The target is a nucleotidyltransferase domain-containing protein from Spirochaetales.

Target sequence, possibly one domain of the protein: MNGSAYVDTEREQAYEALLRERVLSLCAGLPCTIYLFGSRARKQARRSSDFDIGIEGLDAQTFRRLKIALQDWLEESPIPHTIDVIDFSHADPVFVIHVKKDAIIWKKS

Starting minibinder sequence: GRKEVRRLLERFEENGEVDYEEIRRMFKRRPEFSFLLVRKILKKLSPSQILRFFERLREEVGWSLENLLDVVYDNEELEEVYYEFVEELAQ

Here is the predicted structure of the unmutated complex.
Amino acid sequence: MNGSAYVDTEREQAYEALLRERVLSLCAGLPCTIYLFGSRARKQARRSSDFDIGIEGLDAQTFRRLKIALQDWLEESPIPHTIDVIDFSHADPVFVIHVKKDAIIWKKS
Amino acid sequence: GRKEVRRLLERFEENGEVDYEEIRRMFKRRPEFSFLLVRKILKKLSPSQILRFFERLREEVGWSLENLLDVVYDNEELEEVYYEFVEELAQ
Repeated sequence: MNGSAYVDTEREQAYEALLRERVLSLCAGLPCTIYLFGSRARKQARRSSDFDIGIEGLDAQTFRRLKIALQDWLEESPIPHTIDVIDFSHADPVFVIHVKKDAIIWKKS
Repeated sequence: GRKEVRRLLERFEENGEVDYEEIRRMFKRRPEFSFLLVRKILKKLSPSQILRFFERLREEVGWSLENLLDVVYDNEELEEVYYEFVEELAQ
């Protein structure tokens, strides 16, 4: 722990697994691709780092409904972090291309 | 946990007061939830309010400069205020 900037405890791994399971459940049967990106995908997270989730392939209304559902679920979860959910279909394409370089794919369309 | 964070944040939003004793208890018990609460409060404050909030977090909660950096990390506007605060301490 002390020789690394990255936080990768069993507890943090459990939070990630719980989040992934919920996102996959909410998106089940939808034609979308789901990415984990940012510091957690790069193994460079700090103690208070957000989870950064990208979703591609949904229309804006469907994305917004899923984002709200995920945020509501988070408020009842044991996860002590915020999540940042980005609509990759409607975000700046230069940004999306950049963050995909290190992203981990959780679900393919 | 998150319920306690939500309750404390609602109180802050309602009357503008920060319950530093509760933040201290959270920090001792599960620091991550204290970081979550503080990050949410920071997003609602002006730069001058943030500087005073940093002072109180150090004095009332016992936060180090590293703890302050952790809650502002990856937010350019908050990091600017953090470095201003550090500069003031250096005298």

Every structure and outcome described here is computed, and none rests on a binding measurement.

## Positions 2 and 70

What happens when the starting binder takes two mutations, arginine 2 to tyrosine and aspartate 70 to threonine? The modelled interface deteriorates sharply, and the mutant has no reliable placement on the target.

In the starting design, our first reference, Arg2 in helix 1 forms a salt bridge with target Glu75 and hydrogen-bonds to the backbone of target Leu74, Ile79 and His81. Asp70 in helix 5 pairs with target Arg46. Both charges vanish together, so neither mutation can be blamed individually.

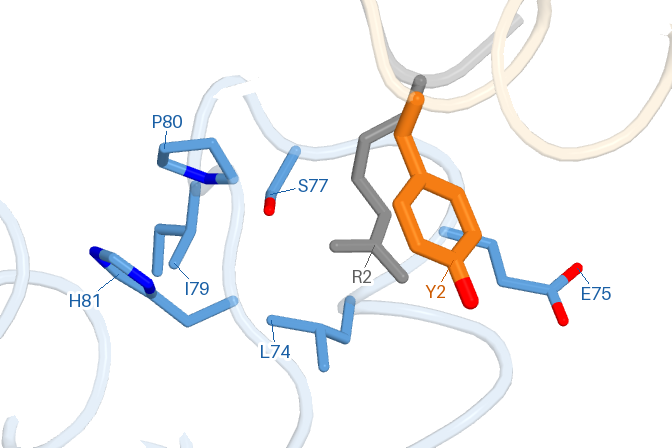
Arginine 2 to tyrosine near target Leu74, Glu75, Ile79 and His81, with the old side chain gray, the new one orange and target residues blue. Each close-up shows one of several predicted models, with close polar atoms joined by dashes; some don't hold up in repeat predictions, and the text doesn't count them.

## Position 73

How does the binder respond to tyrosine 73 to aspartate? The modelled interaction is essentially unchanged. Tyr73, in a binder loop, rests against target Arg46, and aspartate keeps that contact while adding a salt bridge. The new attraction may only make up for the lost ring. The reference stays.

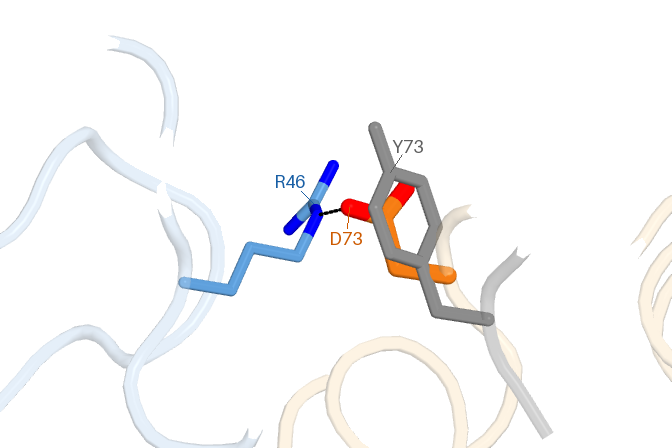
Tyrosine 73 to aspartate beside target Arg46.

## Position 70

What does aspartate 70 to tyrosine do by itself? The calculation strongly disfavors it and cannot settle on a bound arrangement. Besides pairing with target Arg46, Asp70 makes a backbone hydrogen bond with target Ser48. A small acid suits this arginine-bearing loop, whereas tyrosine lacks the charge and may be too bulky. The mutation is dropped.

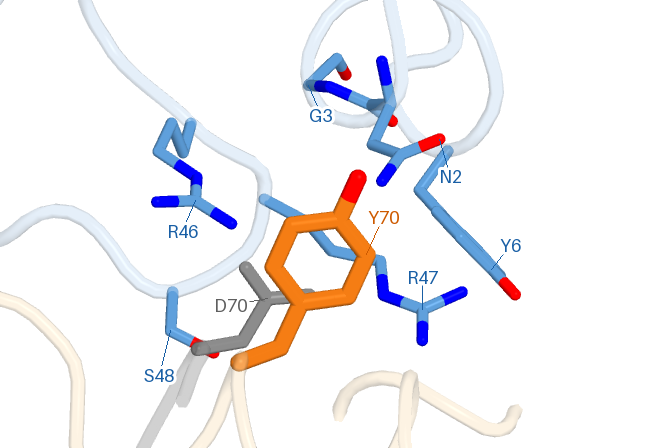
Aspartate 70 to tyrosine near target Arg46, Arg47 and Ser48.

## Position 6

What follows from arginine 6 to tyrosine? The mutant is less likely to bind, by the model, and its position on the target becomes uncertain. From helix 1, Arg6 forms salt bridges with target Glu75 and Glu76 and hydrogen-bonds to the Glu75 backbone. A neutral ring probably makes a poor partner for this acidic patch, and Arg6 stays.

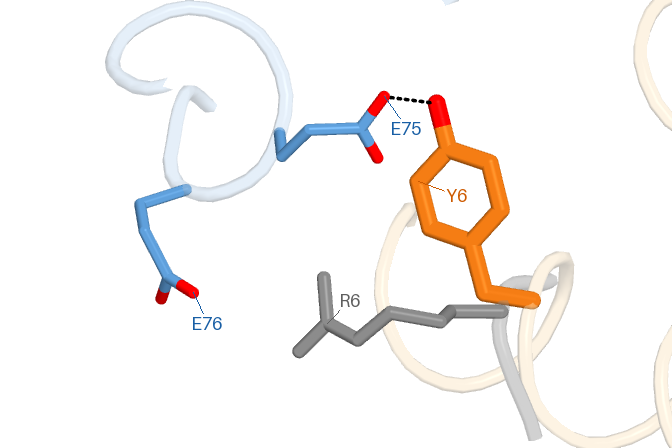
Arginine 6 to tyrosine beside target Glu75 and Glu76.

## Position 32

How much difference does glutamate 32 to aspartate make? The modelled interface improves, and this mutant becomes the reference. Glu32, in helix 3, touches target Pro80 but lies near the like charge of target Glu12. Aspartate is one carbon shorter, and in this model it keeps the proline contact without that close approach. Reduced repulsion is a plausible explanation.

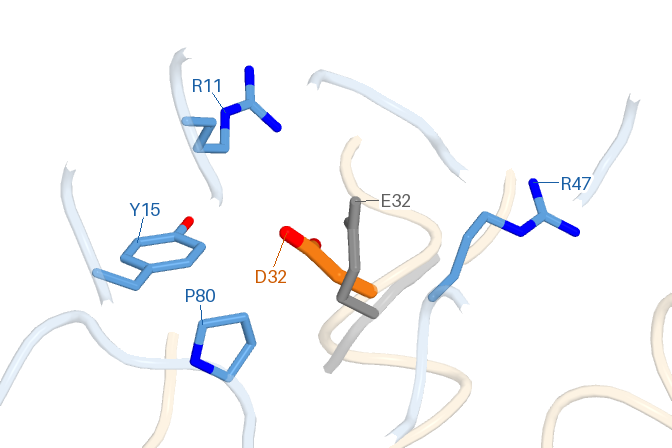
Glutamate 32 to aspartate among target Arg11, Tyr15, Arg47 and Pro80.

## Positions 66 and 71

What comes of pairing glutamate 66 to lysine with valine 71 to leucine, both in helix 5? The modelled interaction gets weaker, so neither is kept.

Glu66 only grazes target Ser4, but Lys66 brings a positive charge close to target Arg46. Position 71 just brushes target Ser48 with either side chain. Binder Asp70 also loses a salt bridge that it makes with target Arg47 in the reference. Repulsion is the likelier cause, although the mutations are not tested separately.

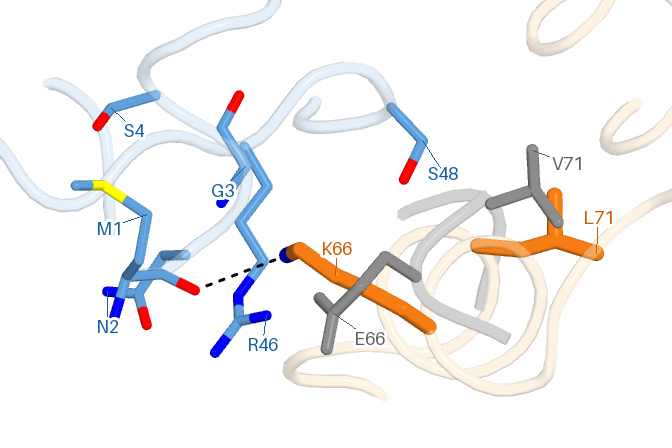
Glutamate 66 to lysine and valine 71 to leucine near target Ser4, Arg46 and Ser48.

## Positions 2 and 39

How does the binder fare with arginine 2 to tryptophan and arginine 39 to lysine? The calculation favors the pair, and both enter the reference.

Trp2 gives up the salt bridge with target Glu75 and the hydrogen bond to target His81. It still lies against target Leu74 and Glu75 and hydrogen-bonds to the backbone of Leu74 and Ile79, combining a broad surface with a donor group. In helix 3, Lys39 retains arginine's salt bridge with target Asp50 and its hydrogen bond to the target Ser48 backbone. This mutant alone cannot apportion the gain.

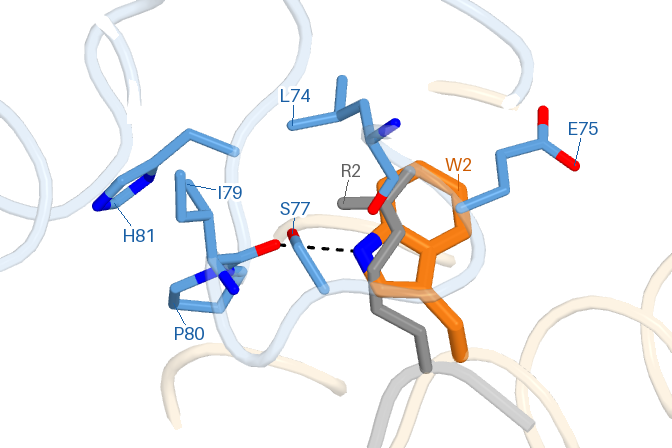
Arginine 2 to tryptophan near target Leu74, Glu75, Ile79 and His81.

## Position 54

Does phenylalanine 54 to methionine matter? The modelled interface is much the same. Neither side chain at this helix 4 position makes lasting contact with the target, and the reference keeps Phe54.

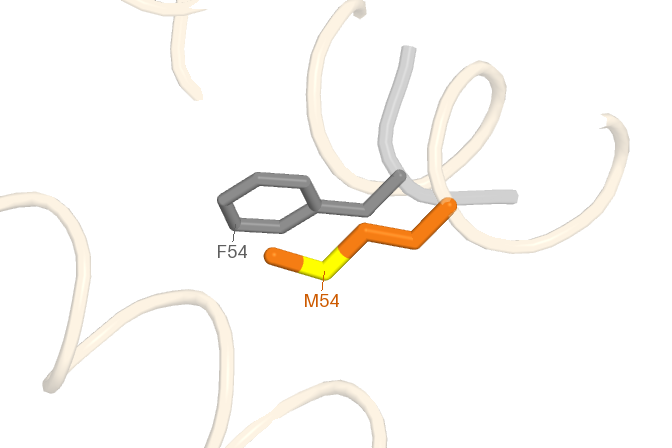
Phenylalanine 54 to methionine, with no target residue close enough to draw.

## Positions 6 and 73

What is the effect of arginine 6 to asparagine together with tyrosine 73 to tryptophan? The mutant is about as likely to bind as the reference, by the model, and is not adopted.

Asn6 loses the salt bridge with target Glu76 but hydrogen-bonds to target Glu75. Trp73 stays against target Arg46 and adds a hydrogen bond to the target Gln44 backbone, while binder Asp70 settles against target Arg47. Gains and losses may cancel, or both mutations may simply be tolerated.

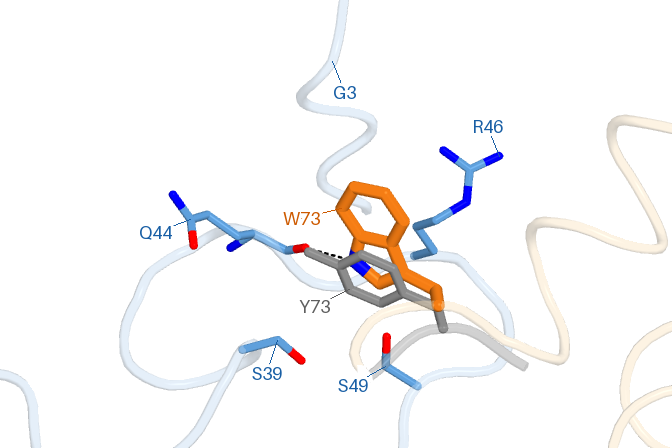
Tyrosine 73 to tryptophan near target Gln44, Arg46 and Ser49.

## Position 69

Where does leucine 69 to histidine lead? The modelled interaction holds steady, and the reference stands. Leu69 in helix 5 presses against target Arg46, which histidine hardly reaches, so this contact appears to contribute little.

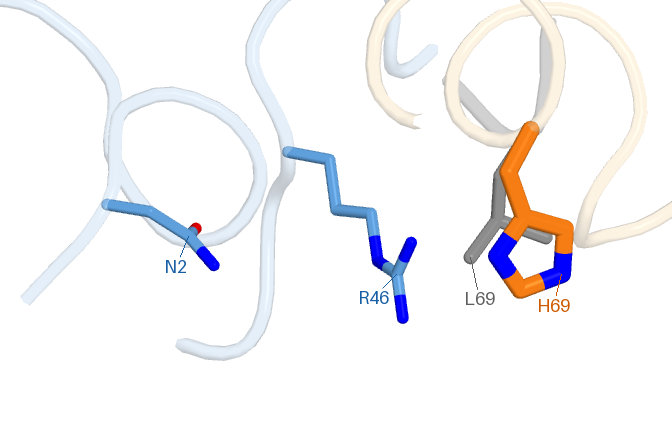
Leucine 69 to histidine near target Asn2 and Arg46.

## Position 46

What about serine 46 to threonine, in a binder loop? The calculation has no real preference. Neither residue engages the target consistently, so the extra methyl group has no evident partner there. Ser46 stays.

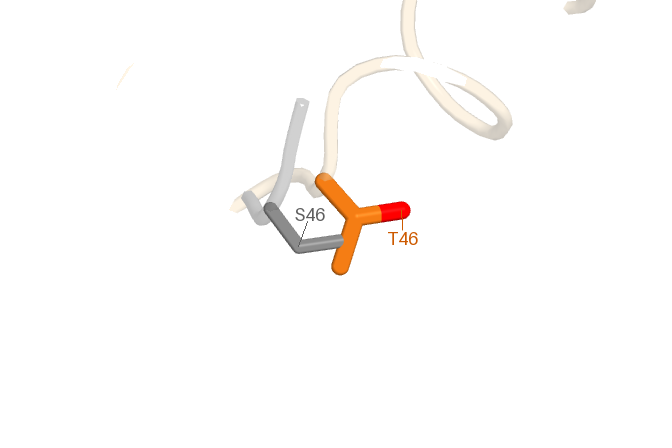
Serine 46 to threonine, with no target residue near enough to show.

## Positions 33 and 73

What do phenylalanine 33 to leucine and tyrosine 73 to phenylalanine do together? The modelled interaction gets much weaker, and both are discarded.

Leu33 in helix 3 still touches target Pro80, and Phe73 still touches target Arg46. Farther away, binder Trp2 loses its hydrogen bond to the target Leu74 backbone. A smaller side chain at 33 might support the proline loop less well, but the contacts do not explain so large a drop or show which mutation causes it.

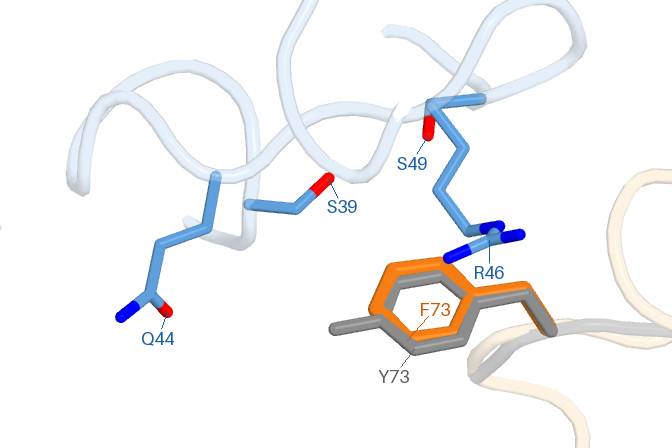
Tyrosine 73 to phenylalanine near target Gln44, Arg46 and Ser49.

## Positions 6 and 35

How does arginine 6 to tyrosine behave alongside phenylalanine 35 to leucine? The mutant is far less likely to bind, by the model, with no dependable docking arrangement. It removes Arg6's salt bridge with target Glu76, as well as the helix 3 ring that lies against target Arg47 and Ser48. Tyr6 is already disfavored alone in an earlier reference, so Leu35's share is unclear. Neither is kept.

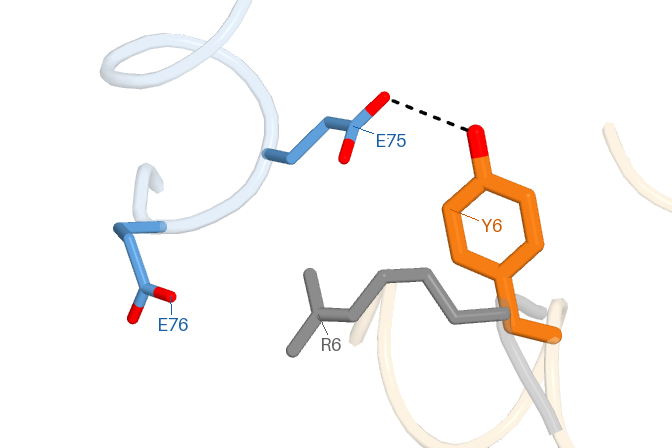
Arginine 6 to tyrosine next to target Glu75 and Glu76.

## Positions 2 and 33

What results from tryptophan 2 to arginine combined with phenylalanine 33 to tryptophan? The modelled interface stays about level, and the reference is retained.

Arg2 recovers its salt bridge with target Glu75 and adds a hydrogen bond to the target Ser77 backbone. Trp33 extends its reach from target Pro80 to Pro78 and Ile79, and binder Lys40 also pairs with Glu75. The additional contacts bring no net gain.

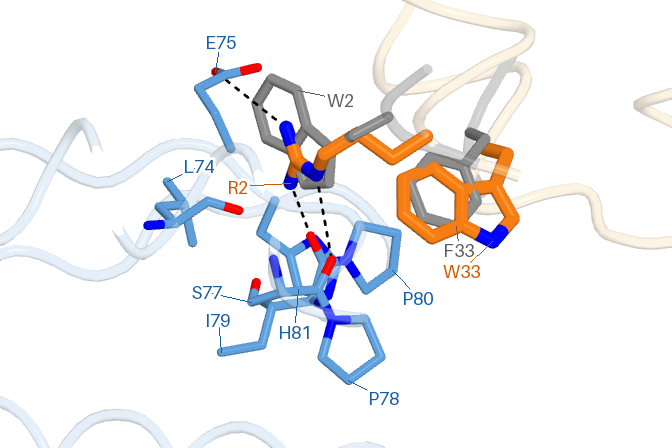
Tryptophan 2 to arginine and phenylalanine 33 to tryptophan near target Leu74, Glu75 and Ser77 through His81.

## Position 33

And phenylalanine 33 to tryptophan alone? The modelled interaction gets stronger, making this mutant the reference. The larger ring spans target Pro78, Ile79 and Pro80, where phenylalanine meets only Pro80, and probably buries more of this nonpolar loop.

The previous mutant differs only in having Arg2. With Trp33 present, the calculation therefore prefers tryptophan at position 2, despite arginine's salt bridge.

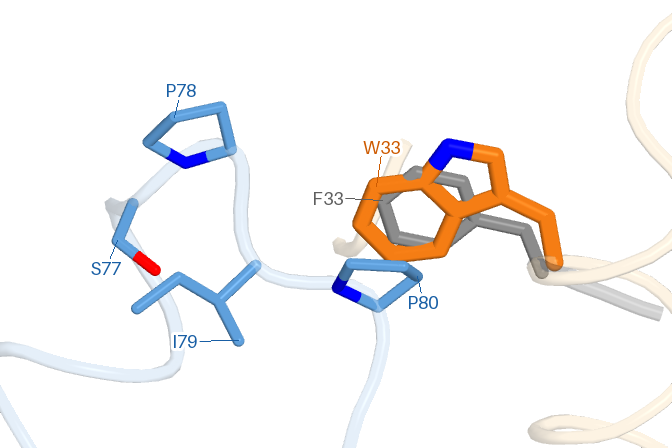
Phenylalanine 33 to tryptophan beside target Pro78, Ile79 and Pro80.

## Positions 39 and 73

How do lysine 39 to glutamine and tyrosine 73 to asparagine play out? The modelled interface deteriorates, and the pair is set aside.

Gln39 keeps the hydrogen bond to the target Ser48 backbone but loses the salt bridge with target Asp50. Asn73 remains against target Arg46 and gains a hydrogen bond to it. Since position 73 tolerates the similarly sized aspartate, the missing charge at 39 is the likelier cause, though it is not isolated.

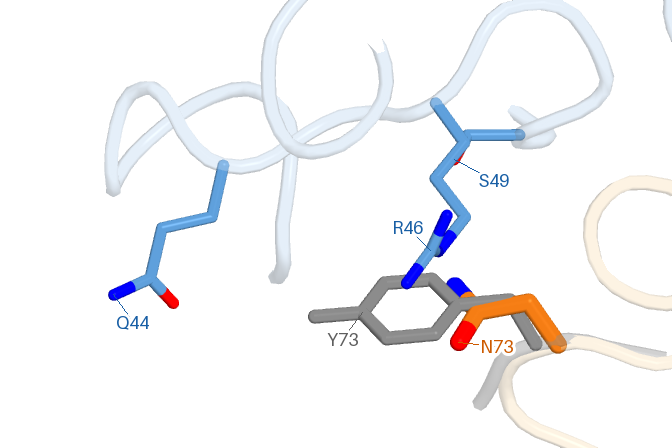
Tyrosine 73 to asparagine near target Gln44, Arg46 and Ser49.

## Positions 40 and 63

What happens with lysine 40 to leucine and tryptophan 63 to phenylalanine? The mutant is more likely to bind, by the model, and becomes the reference.

Position 40, in helix 3, only skims target Thr82 before and after, and loop position 63 has no persistent target contact. The shifts occur elsewhere. Binder Asp32 gains a salt bridge with target Arg47, while Asp70 loses its own and nestles against Arg46 and Arg47. Binder Arg6 loses its hydrogen bond to the target Glu75 backbone. The binder may sit slightly differently, but neither mutation's own contacts explain the gain.

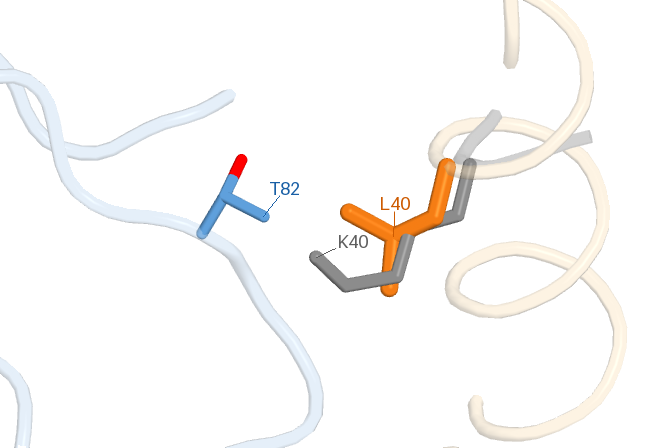
Lysine 40 to leucine beside target Thr82.

## Position 55

Does the charge reversal glutamate 55 to lysine register? The modelled interaction is practically unaltered, probably because this helix 4 position makes no sustained contact with the target. The reference keeps Glu55.

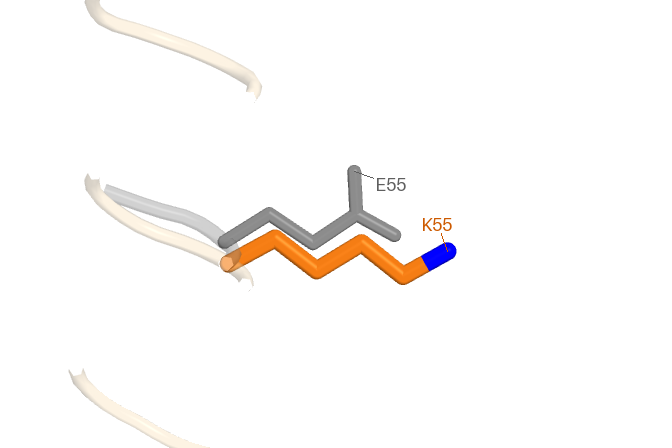
Glutamate 55 to lysine, with no target residue within drawing range.

## Position 43

What does lysine 43 to arginine change? The calculation rates the mutant about equal to the reference, so Lys43 stays. This helix 3 lysine makes only glancing contact with target Thr82, whereas arginine hydrogen-bonds to it. The bond may gain little over those both groups could make with water.

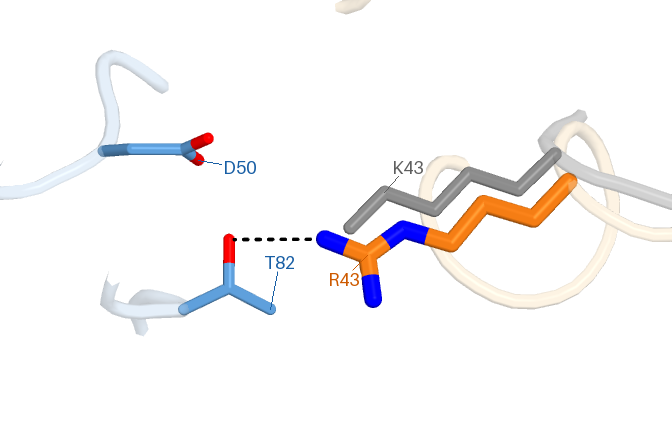
Lysine 43 to arginine near target Asp50 and Thr82.

## What the predictions favor

The best design carries Trp2, Asp32, Trp33, Lys39, Leu40 and Phe63 in place of the starting residues. The calculation favors it far above the start and predicts its interface with confidence.

Final sequence: GWKEVRRLLERFEENGEVDYEEIRRMFKRRPDWSFLLVKLILKKLSPSQILRFFERLREEVGFSLENLLDVVYDNEELEEVYYEFVEELAQ

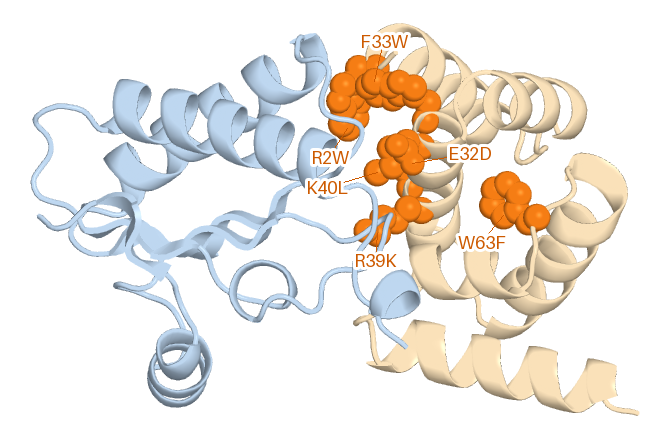
The final complex, with the target pale blue, the binder pale orange and side chains that differ from the start as orange spheres.

Along the target's stretch from Leu74 to His81, the predictions favor large aromatic side chains. Binder Trp33 covers the proline loop, with Leu36 alongside, and Trp2 combines close contact with hydrogen bonds to the target backbone. Binder Arg6 pairs with target Glu75. Tyrosine at 6 is disfavored, while asparagine is tolerated in the company of Trp73.

Around target Arg46 through Asp50, the predictions favor complementary charges. In the final model, binder Glu66 and Asp70 pair with Arg46, Asp32 with Arg47, and Lys39 with Asp50, while Phe35 lies against Arg47. The shorter acid is preferred at 32, although it still ends up near target Glu12. Binder position 73 accepts quite different side chains, and the substitutions at 43, 46, 54, 55 and 69 make little difference.

The clearest things to avoid are tyrosine at binder positions 6 and 70. On the less certain evidence of paired mutations, the predictions also argue against a positive charge at 66, a neutral residue at 39, and shrinking the rings at 33 or 35 to leucine.